User: The target is the RelE/StbE family mRNA interferase toxin of a type II toxin-antitoxin system from Roseateles aquatilis.

Target sequence: MPAPRSVEWEESAEDLLAEILWRIRCDNEIAAERLNDDILSKLSIAACFPALYRESRRIEGAREIVVRPNFFVVYQVMPATIRVIDVVHARRDWPNPPAPSH

Starting nanobody: QVQLQESGGGLVQAGGSLRLSCAASGRTSSIFSAGWFRQAPGTEREFVAAIIGRKGLTYYADSVKGRFTISIDKAKNTVYLQMNSLKPEDTAVYYCAAAESVRDLFHFDYWGQGTQVTVSS

Here is the predicted structure of the unmutated complex.
Amino acid sequence: MPAPRSVEWEESAEDLLAEILWRIRCDNEIAAERLNDDILSKLSIAACFPALYRESRRIEGAREIVVRPNFFVVYQVMPATIRVIDVVHARRDWPNPPAPSH
Amino acid sequence: QVQLQESGGGLVQAGGSLRLSCAASGRTSSIFSAGWFRQAPGTEREFVAAIIGRKGLTYYADSVKGRFTISIDKAKNTVYLQMNSLKPEDTAVYYCAAAESVRDLFHFDYWGQGTQVTVSS
């Protein structure tokens, strides 16, 4: 069988995830580690089954992983990889979630 | 394989300063994140400071905030810990750790051998 796709990160998405995780870590290290493990586990699944997760309505050809009710990871399927392009942590601003910081 | 080597430890009087260095060598890519940890005898290893991501956001344990500063020189692949206003409670072996990606962020796959810092009263 061919090797599964590898996971790539856009620089901005990787930096944003690291910032979010370290802010959570300051309050609860176990919660931050579990969130990171869940994100990486779901990305590993997406690398094996790129069409498993829902399509994005915002970016054609992109897909979204719901990790928590208000926490999403957005990726694109590439020939040899899946590329994480955004991490969205929605606040309680219901008509418009906040834009990514960077 | 990345190898980390700490230096700059030693004996200092309370109120003094030391700067620790951590040089990365071997088959290196850019360091994504780095941290300093310490362990006194009979205790668990504790977090001291971290520098996270390409933006270089810094985080500190409460016990060292305002006294210690972490920094990185990416051209030299070297991480520093400036320790000011040292207290006897800061006495420990200090370890450098590094991660090359988000997947390594909480596990730090690369560790140094440690450098002893001793603060006399």
């Amino acid at each position: 069988m061919p090797a599964p796709r590898s996971v790539e990160w856009e620089e901005s998405a990787e930096d944003l995830l690291a910032e979010i995780l370290w802010r959570i870590r300051c309050d609860n290290e176990i919660a931050a580690e579990r969130l990171n493990d869940d994100i990486l586990s779901k990305l590993s699944i997406a690398a094996c089954f790129p069409a498993l997760y829902r399509e994005s309505r915002r970016i054609e050809g992109a897909r979204e992983i719901v990790v928590r009710p208000n926490f999403f990871v957005v990726y694109q399927v590439m020939p040899a990889t899946i590329r994480v392009i955004d991490v969205v942590h929605a606040r309680r601003d219901w008509p418009n979630p906040p834009a990514p910081s960077h | 394989q990345v190898q980390l080597q700490e230096s700059g430890g030693g004996l200092v009087q309370a109120g003094g300063s030391l700067r620790l260095s951590c040089a990365a060598s071997g088959r290196t890519s850019s360091i994504f994140s780095a941290g300093w940890f310490r362990q006194a005898p009979g205790t668990e290893r504790e977090f001291v400071a971290a520098i996270i991501g390409r933006k270089g956001l810094t985080y500190y344990a409460d016990s060292v905030k305002g006294r210690f500063t972490i920094s990185i020189d990416k051209a030299k692949n070297t991480v520093y810990l400036q320790m000011n206003s040292l207290k006897p409670e800061d006495t420990a072996v200090y370890y450098c750790a590094a991660a090359e990606s988000v997947r390594d962020l909480f596990h730090f796959d690369y560790w140094g051998q440690g450098t002893q810092v001793t603060v006399s009263s």

Expert: All structures and outcomes here are model predictions, not experimental results.

User: Numbering each chain sequentially, is there any binding benefit from Gly53Val + His107Asn in the binder?

Expert: Gly53 in CDR2 only grazes target Asp15, while His107 in CDR3 hydrogen-bonds to target Glu33. Yes, there is a predicted benefit, and this becomes the running best. Neither new residue keeps a steady contact. Binder Arg54 loses a backbone hydrogen bond to target Asp15, but binder Leu105 gains one to target Arg25, and binder Ile52 and Lys55 now meet target Glu19 and Asp15, respectively. The loops may settle better, though neither mutation can be credited alone.

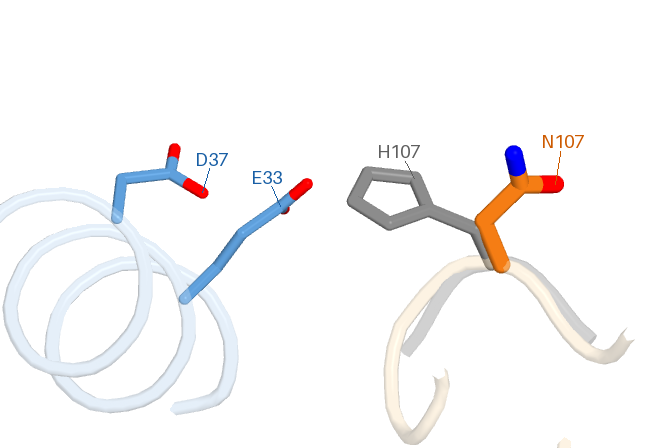
His107Asn near target Glu33 and Asp37, with the old side chain gray, the new one orange and target residues blue. Dashes in these pictures mark polar contacts in a single prediction; a bond that most other predictions lack is treated as absent in the text.

User: How does Tyr59Asn + Leu105Phe alter the way the binder recognises the target?

Expert: Tyr59 in CDR2 and Leu105 in CDR3 both lie against target Trp22, and the leucine also contacts Ala18, Leu21 and Arg25. Predicted recognition worsens sharply. No reliable pose emerges, so lost aromatic packing and crowding by phenylalanine are only possible explanations.

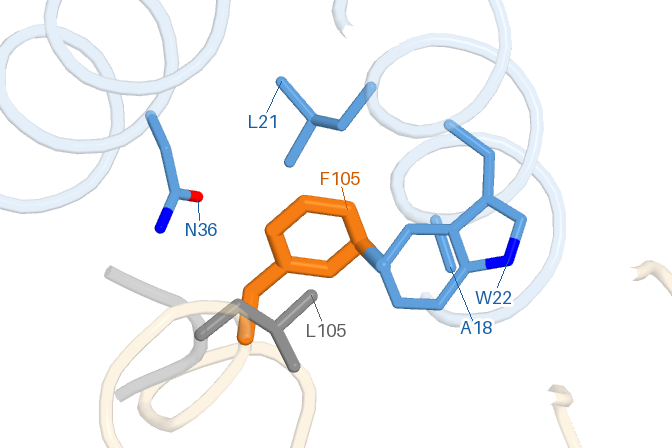
Leu105Phe beside target Ala18, Leu21, Trp22 and Asn36.

User: Would Arg103Ala make the binder better?

Expert: Arg103 in CDR3 rests on target Leu40. Probably not; predicted binding looks unchanged, and the running best stays. Alanine still reaches Leu40, suggesting that the long, charged side chain adds little.

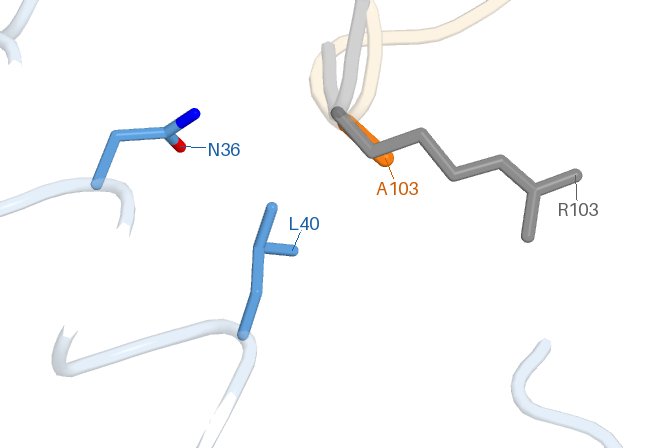
Arg103Ala with target Asn36 and Leu40.

User: Is binding enhanced by the Ile52Tyr + Leu57Ala variant?

Expert: In CDR2, Ile52 sits against target Ala18, Glu19 and Trp22, and Leu57 against Glu19. No, predicted binding is diminished. The tyrosine instead touches and hydrogen-bonds to target Asp15, which binder Arg54 stops packing against, and the alanine makes no lasting contact. A polar bond seems a poor trade for the lost nonpolar packing.

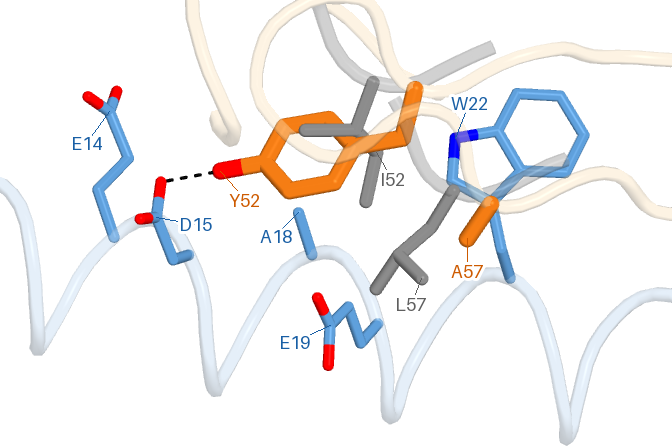
Ile52Tyr + Leu57Ala near target Asp15, Ala18, Glu19 and Trp22.

User: Can Arg54Leu + Ser101Arg be regarded as beneficial for engaging the target?

Expert: Arg54 in CDR2 forms salt bridges with target Glu11, Glu14 and Asp15, while Ser101 in CDR3 brushes Glu14. No, the pair is predicted to be highly detrimental. The binder cannot be placed with confidence. Leucine cannot pair with those acids, and an arginine elsewhere apparently does not compensate.

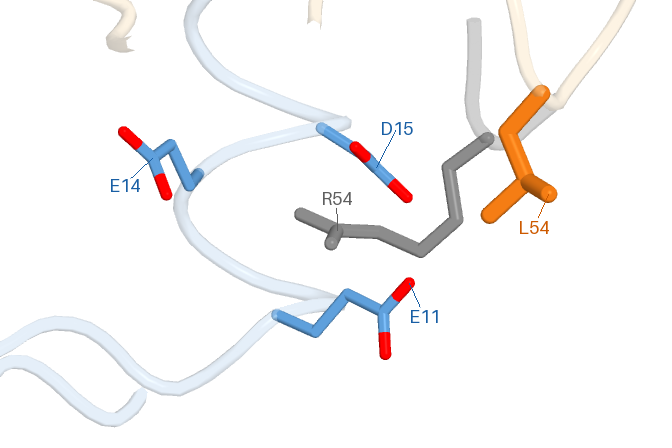
Arg54Leu with target Glu11, Glu14 and Asp15.

User: Any binding benefit from Phe32Ile + Phe108Gly?

Expert: Phe32 in CDR1 covers target Glu14, Asp15 and Ala18, and Phe108 in CDR3 leans on target Trp22. None; the pair is a predicted liability. Isoleucine keeps only Glu14, glycine loses Trp22, and binder Arg54 gives up its Glu14 salt bridge. Binder Ser33, Phe47 and Tyr59 gain contacts with target Trp22, Cys26 and Arg23, respectively, but these seem not to replace the lost packing.

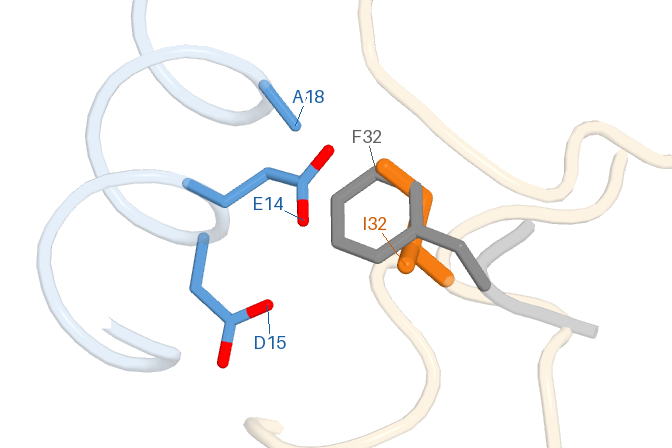
Phe32Ile beside target Glu14, Asp15 and Ala18.

User: How does Arg54Tyr + Phe108Met alter recognition?

Expert: Binder Arg54 pairs with the target's acidic patch, and binder Phe108 touches target Trp22. Recognition is predicted to worsen greatly. There is no dependable pose to inspect. Losing the positive charge is a plausible cause, although the methionine may contribute.

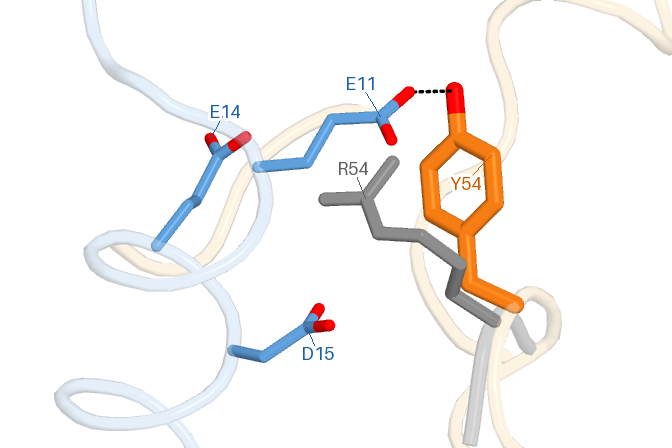
Arg54Tyr near target Glu11, Glu14 and Asp15.

User: Would Ile52Gln + Val102Met make the binder better?

Expert: Binder Ile52 contacts target Ala18, Glu19 and Trp22. Val102 in CDR3 nestles among target Trp9, Glu14, Leu17 and Ala18, with a backbone hydrogen bond to Glu14. Probably not; the prediction looks far worse. The pose is uncertain, but longer, flexible side chains may fit these sites less well than compact, branched ones.

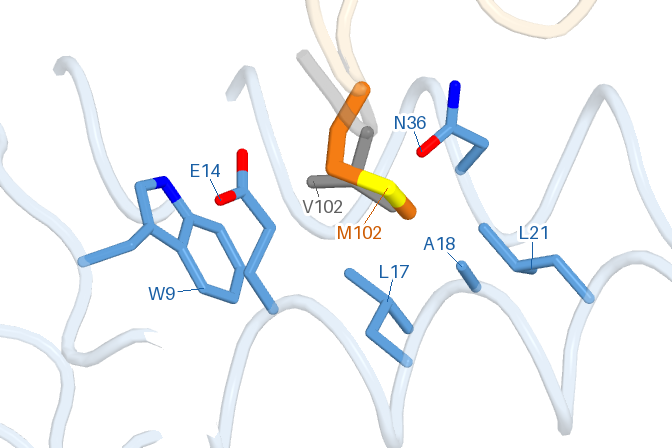
Val102Met among target Trp9, Glu14, Leu17 and Ala18.

User: Is binding enhanced by Lys55Tyr?

Expert: Lys55 in CDR2 lies against target Asp15 and forms a salt bridge with Glu19. No, predicted binding is greatly diminished. No convincing pose remains. This acidic stretch of helix probably favors a flexible positive side chain over a bulky neutral ring.

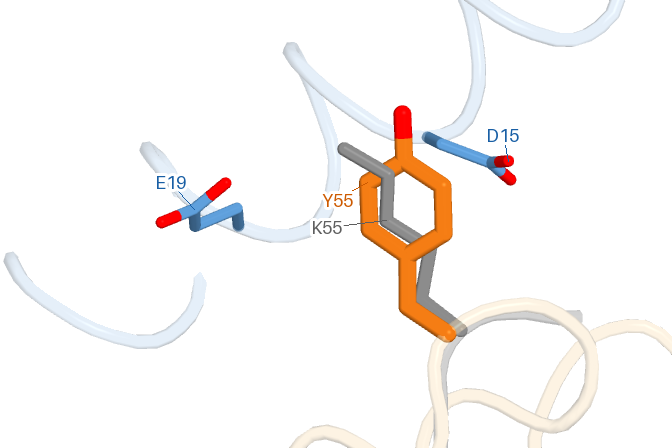
Lys55Tyr with target Asp15 and Glu19.

User: Can Ala34Val be regarded as beneficial for engagement?

Expert: Ala34 in CDR1 has no steady contact with the target. Yes, it is predicted to be beneficial, and it joins the running best. Valine makes no steady contact either, and the only new feature is binder Asp62 approaching the like-charged target Asp27. The contacts do not explain the gain; better packing within the nanobody is one possibility.

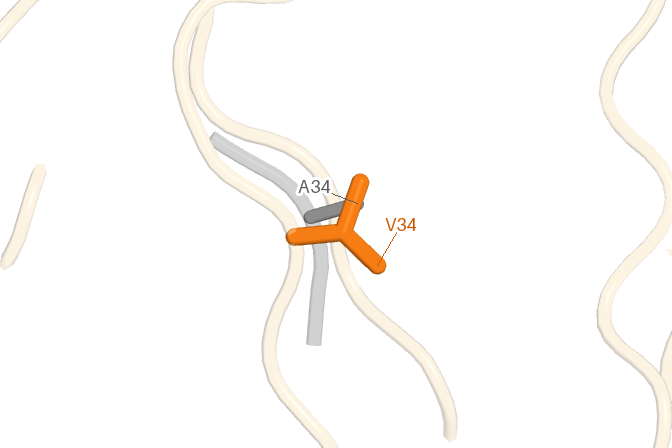
Ala34Val, with no target residue near enough to draw.

User: Any binding benefit from Phe32Ala?

Expert: In the running best, Phe32 lies on target Glu14 and Ala18. None; it is a serious predicted liability. Alanine loses both contacts, and binder Ile52 comes away from target Ala18, Glu19 and Trp22, although binder Arg103 picks up target Trp9 and a Glu14 salt bridge. Some bulk at position 32 may help keep CDR2 seated.

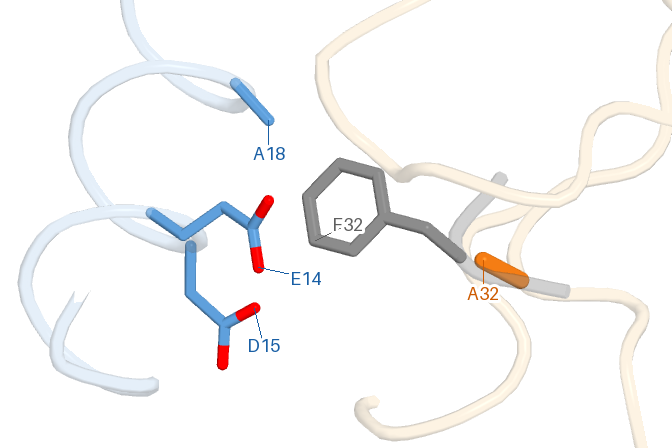
Phe32Ala near target Glu14, Asp15 and Ala18.

User: How does Lys55Asn + Val102Met change recognition of the target?

Expert: Binder Lys55 touches target Asp15 and pairs with Glu19, while binder Val102 fills the site by target Trp9 and Leu17. Modelled recognition worsens substantially. Asparagine loses the salt bridge and hardly reaches Asp15. Methionine extends to target Leu21 but lacks the backbone bond to Glu14, and binder Ile52 and Arg54 also lose some packing. The extra reach seems unable to offset the lost polar contacts.

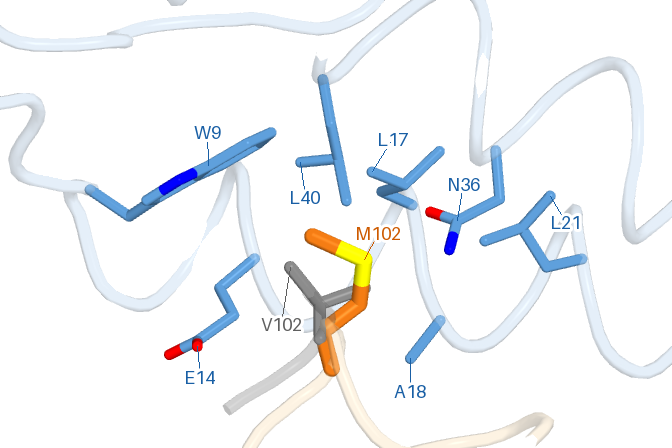
Val102Met among target Trp9, Glu14, Leu17, Ala18 and Leu21.

User: Would Ile52Thr improve the binder?

Expert: Binder Ile52 spans target Ala18, Glu19 and Trp22. Probably not; it looks worse in the prediction. Threonine holds none of these steadily. Though also branched, it is probably too short and polar for this patch.

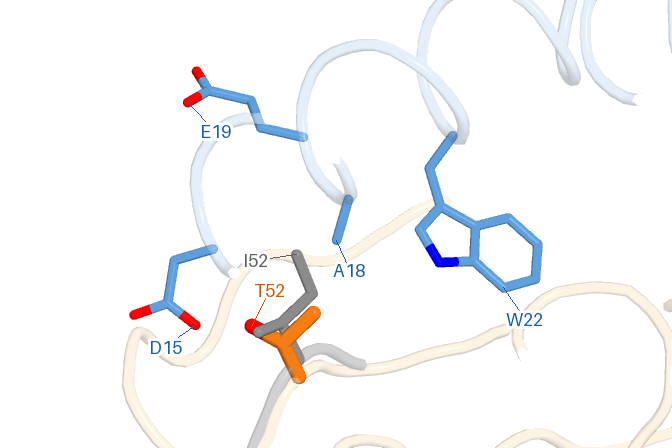
Ile52Thr beside target Ala18, Glu19 and Trp22.

User: Is binding enhanced by the Phe32Trp + Phe106Tyr variant?

Expert: Binder Phe32 touches target Glu14 and Ala18. Phe106 in CDR3 sits among the target's helical residues Leu21, Arg25, Ala32, Glu33 and Asn36. No, binding is expected to be much diminished. With no trustworthy pose, overcrowding by either enlarged side chain is only a guess.

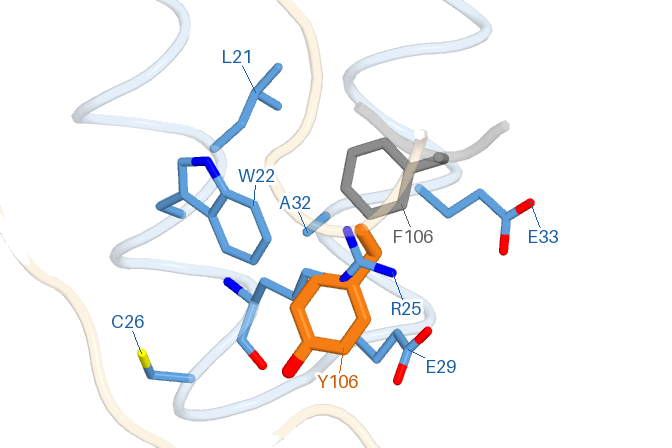
Phe106Tyr laid onto the earlier design's pose, near target Leu21, Arg25, Ala32 and Glu33.

User: Can Ile52Thr + Phe108Tyr be considered beneficial?

Expert: Both binder residues touch target Trp22, and the isoleucine also meets Ala18 and Glu19. No, the pair is predicted to be detrimental. Threonine retains only Trp22, while tyrosine just skims target Trp22 and Arg25. Binder framework residue Phe47 shifts from Trp22 to Arg25, and binder Leu105 loses its backbone bond to Arg25. Added polarity may unsettle the packing around the tryptophan.

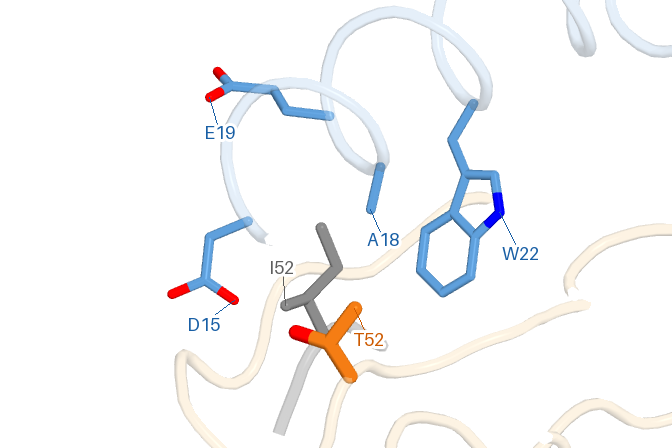
Ile52Thr with target Asp15, Ala18, Glu19 and Trp22.

User: Any binding benefit from Arg54Phe + Leu105Asn?

Expert: Binder Arg54 bridges to target Glu11, Glu14 and Asp15, and binder Leu105 covers target Ala18, Leu21 and Trp22. None; this is a major predicted liability. No clear pose results. Removing a charge facing acids and putting an amide against a hydrophobic patch could each be costly.

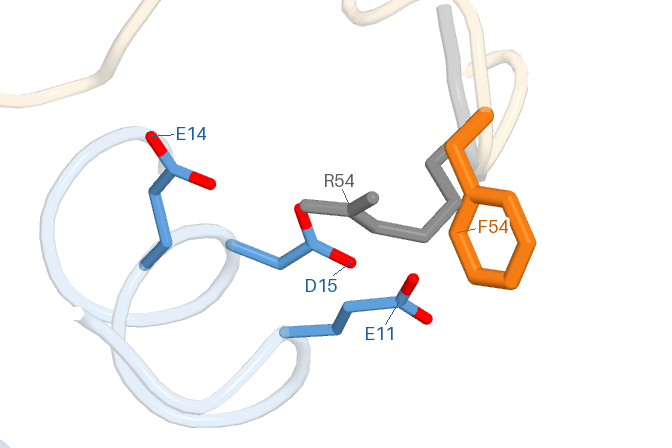
Arg54Phe laid onto the earlier design's pose, with target Glu11, Glu14 and Asp15.

User: How does Ser101Arg + Phe106Trp affect recognition?

Expert: In the running best, Ser101 hydrogen-bonds to target Glu14, and binder Phe106 occupies the site around target Leu21 and Ala32. Predicted recognition becomes far worse. The binder's placement is unresolved; either larger side chain may simply lack room.

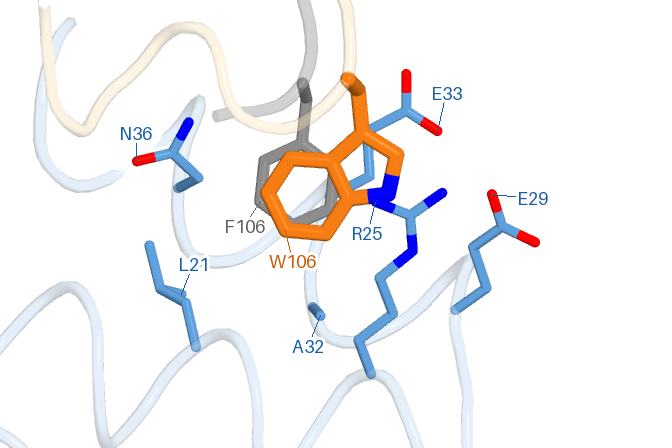
Phe106Trp among target Leu21, Arg25, Ala32, Glu33 and Asn36.

User: Would Phe106Leu make a better binder?

Expert: Binder Phe106 contacts target Leu21, Arg25, Ala32, Glu33 and Asn36. Probably not; predicted binding looks much worse. Leucine keeps all but Leu21, yet binder Ile52 also loses its hold on target Ala18, Glu19 and Trp22. The ring's reach may help position the rest of the interface.

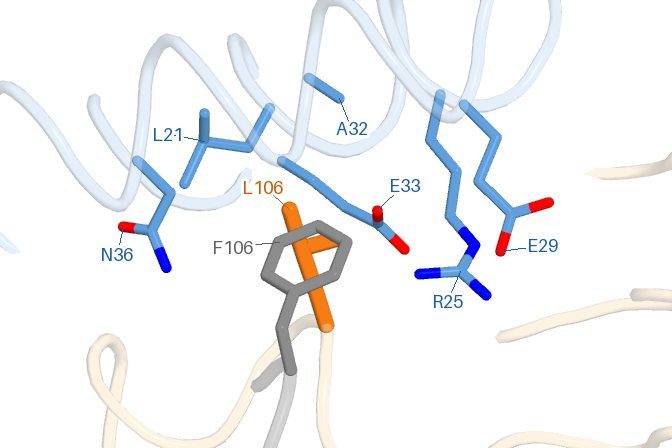
Phe106Leu near target Leu21, Arg25, Ala32, Glu33 and Asn36.

User: Is binding enhanced by the Phe32Leu + Arg103Ala variant?

Expert: Binder Phe32 rests on target Glu14 and Ala18, and binder Arg103 on target Leu40. Yes, predicted binding is greatly enhanced, making this the running best. Leucine keeps both contacts and adds target Asp15, while alanine lightly touches target Asn36 and Leu40. Binder Tyr59 gains target Arg23, and binder Val102 adds a backbone hydrogen bond to Asn36. Binder Asp62 is no longer close to target Asp27, though binder Arg54 loses its Glu14 salt bridge. Since Arg103Ala alone is neutral in an earlier design, leucine's fit against the helix is the likelier cause, but the mutations may act together.

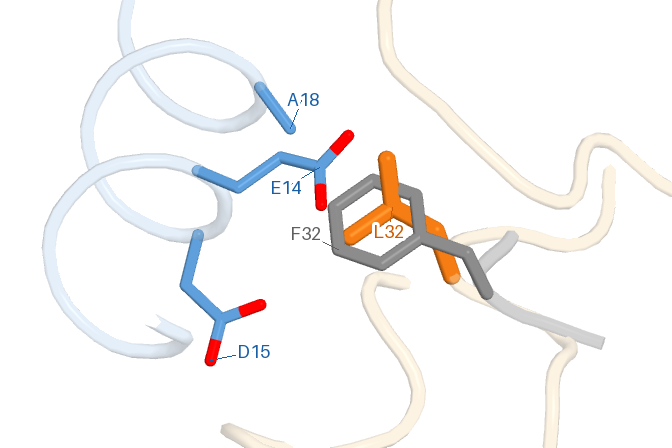
Phe32Leu beside target Glu14, Asp15 and Ala18.

User: Which design is best overall, and what does this target want?

Expert: The best carries Phe32Leu + Ala34Val + Gly53Val + Arg103Ala + His107Asn. It has a confidently modelled interface and is predicted to be far better than the start.

Final sequence: QVQLQESGGGLVQAGGSLRLSCAASGRTSSILSVGWFRQAPGTEREFVAAIIVRKGLTYYADSVKGRFTISIDKAKNTVYLQMNSLKPEDTAVYYCAAAESVADLFNFDYWGQGTQVTVSS

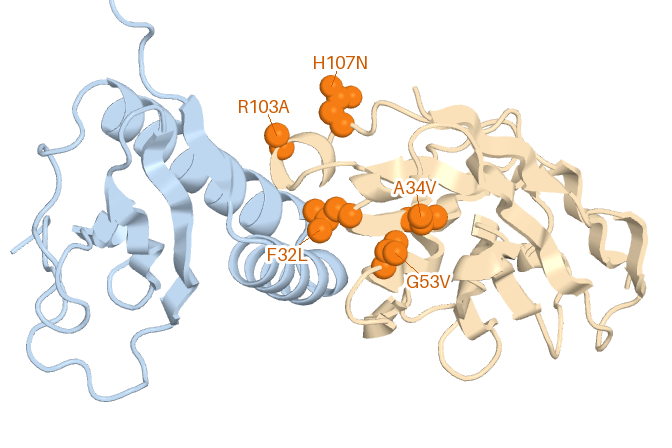
The whole final complex, with the target pale blue, the binder pale orange and side chains that differ from the start as orange spheres.

The predictions favor a closely fitted hydrophobic surface with positive charge at its edge. Binder Arg54 faces target Glu11 and Asp15, and binder Lys55 pairs with target Glu19. Every trial removing either charge fares far worse, though only Lys55Tyr is tested alone.

Around target Ala18, Leu21 and Trp22, they favor aliphatic Ile52 and Leu105 on the binder, supported by its aromatic Phe47, Tyr59 and Phe108. Compact binder Val102 suits the site by target Trp9 and Leu17, where it also makes backbone hydrogen bonds. Binder position 106 does best with phenylalanine, and position 32 with a substantial hydrophobic side chain, apparently leucine above all. Position 103 can be small, and valine helps at 34 without steady target contact.

The changes to avoid are neutralising the binder's CDR2 charges, making position 52 polar, and shrinking 32 to alanine or 106 to leucine. Enlarging binder residues 101, 102, 105 or 106 also looks unfavorable, although that evidence comes only from paired mutations.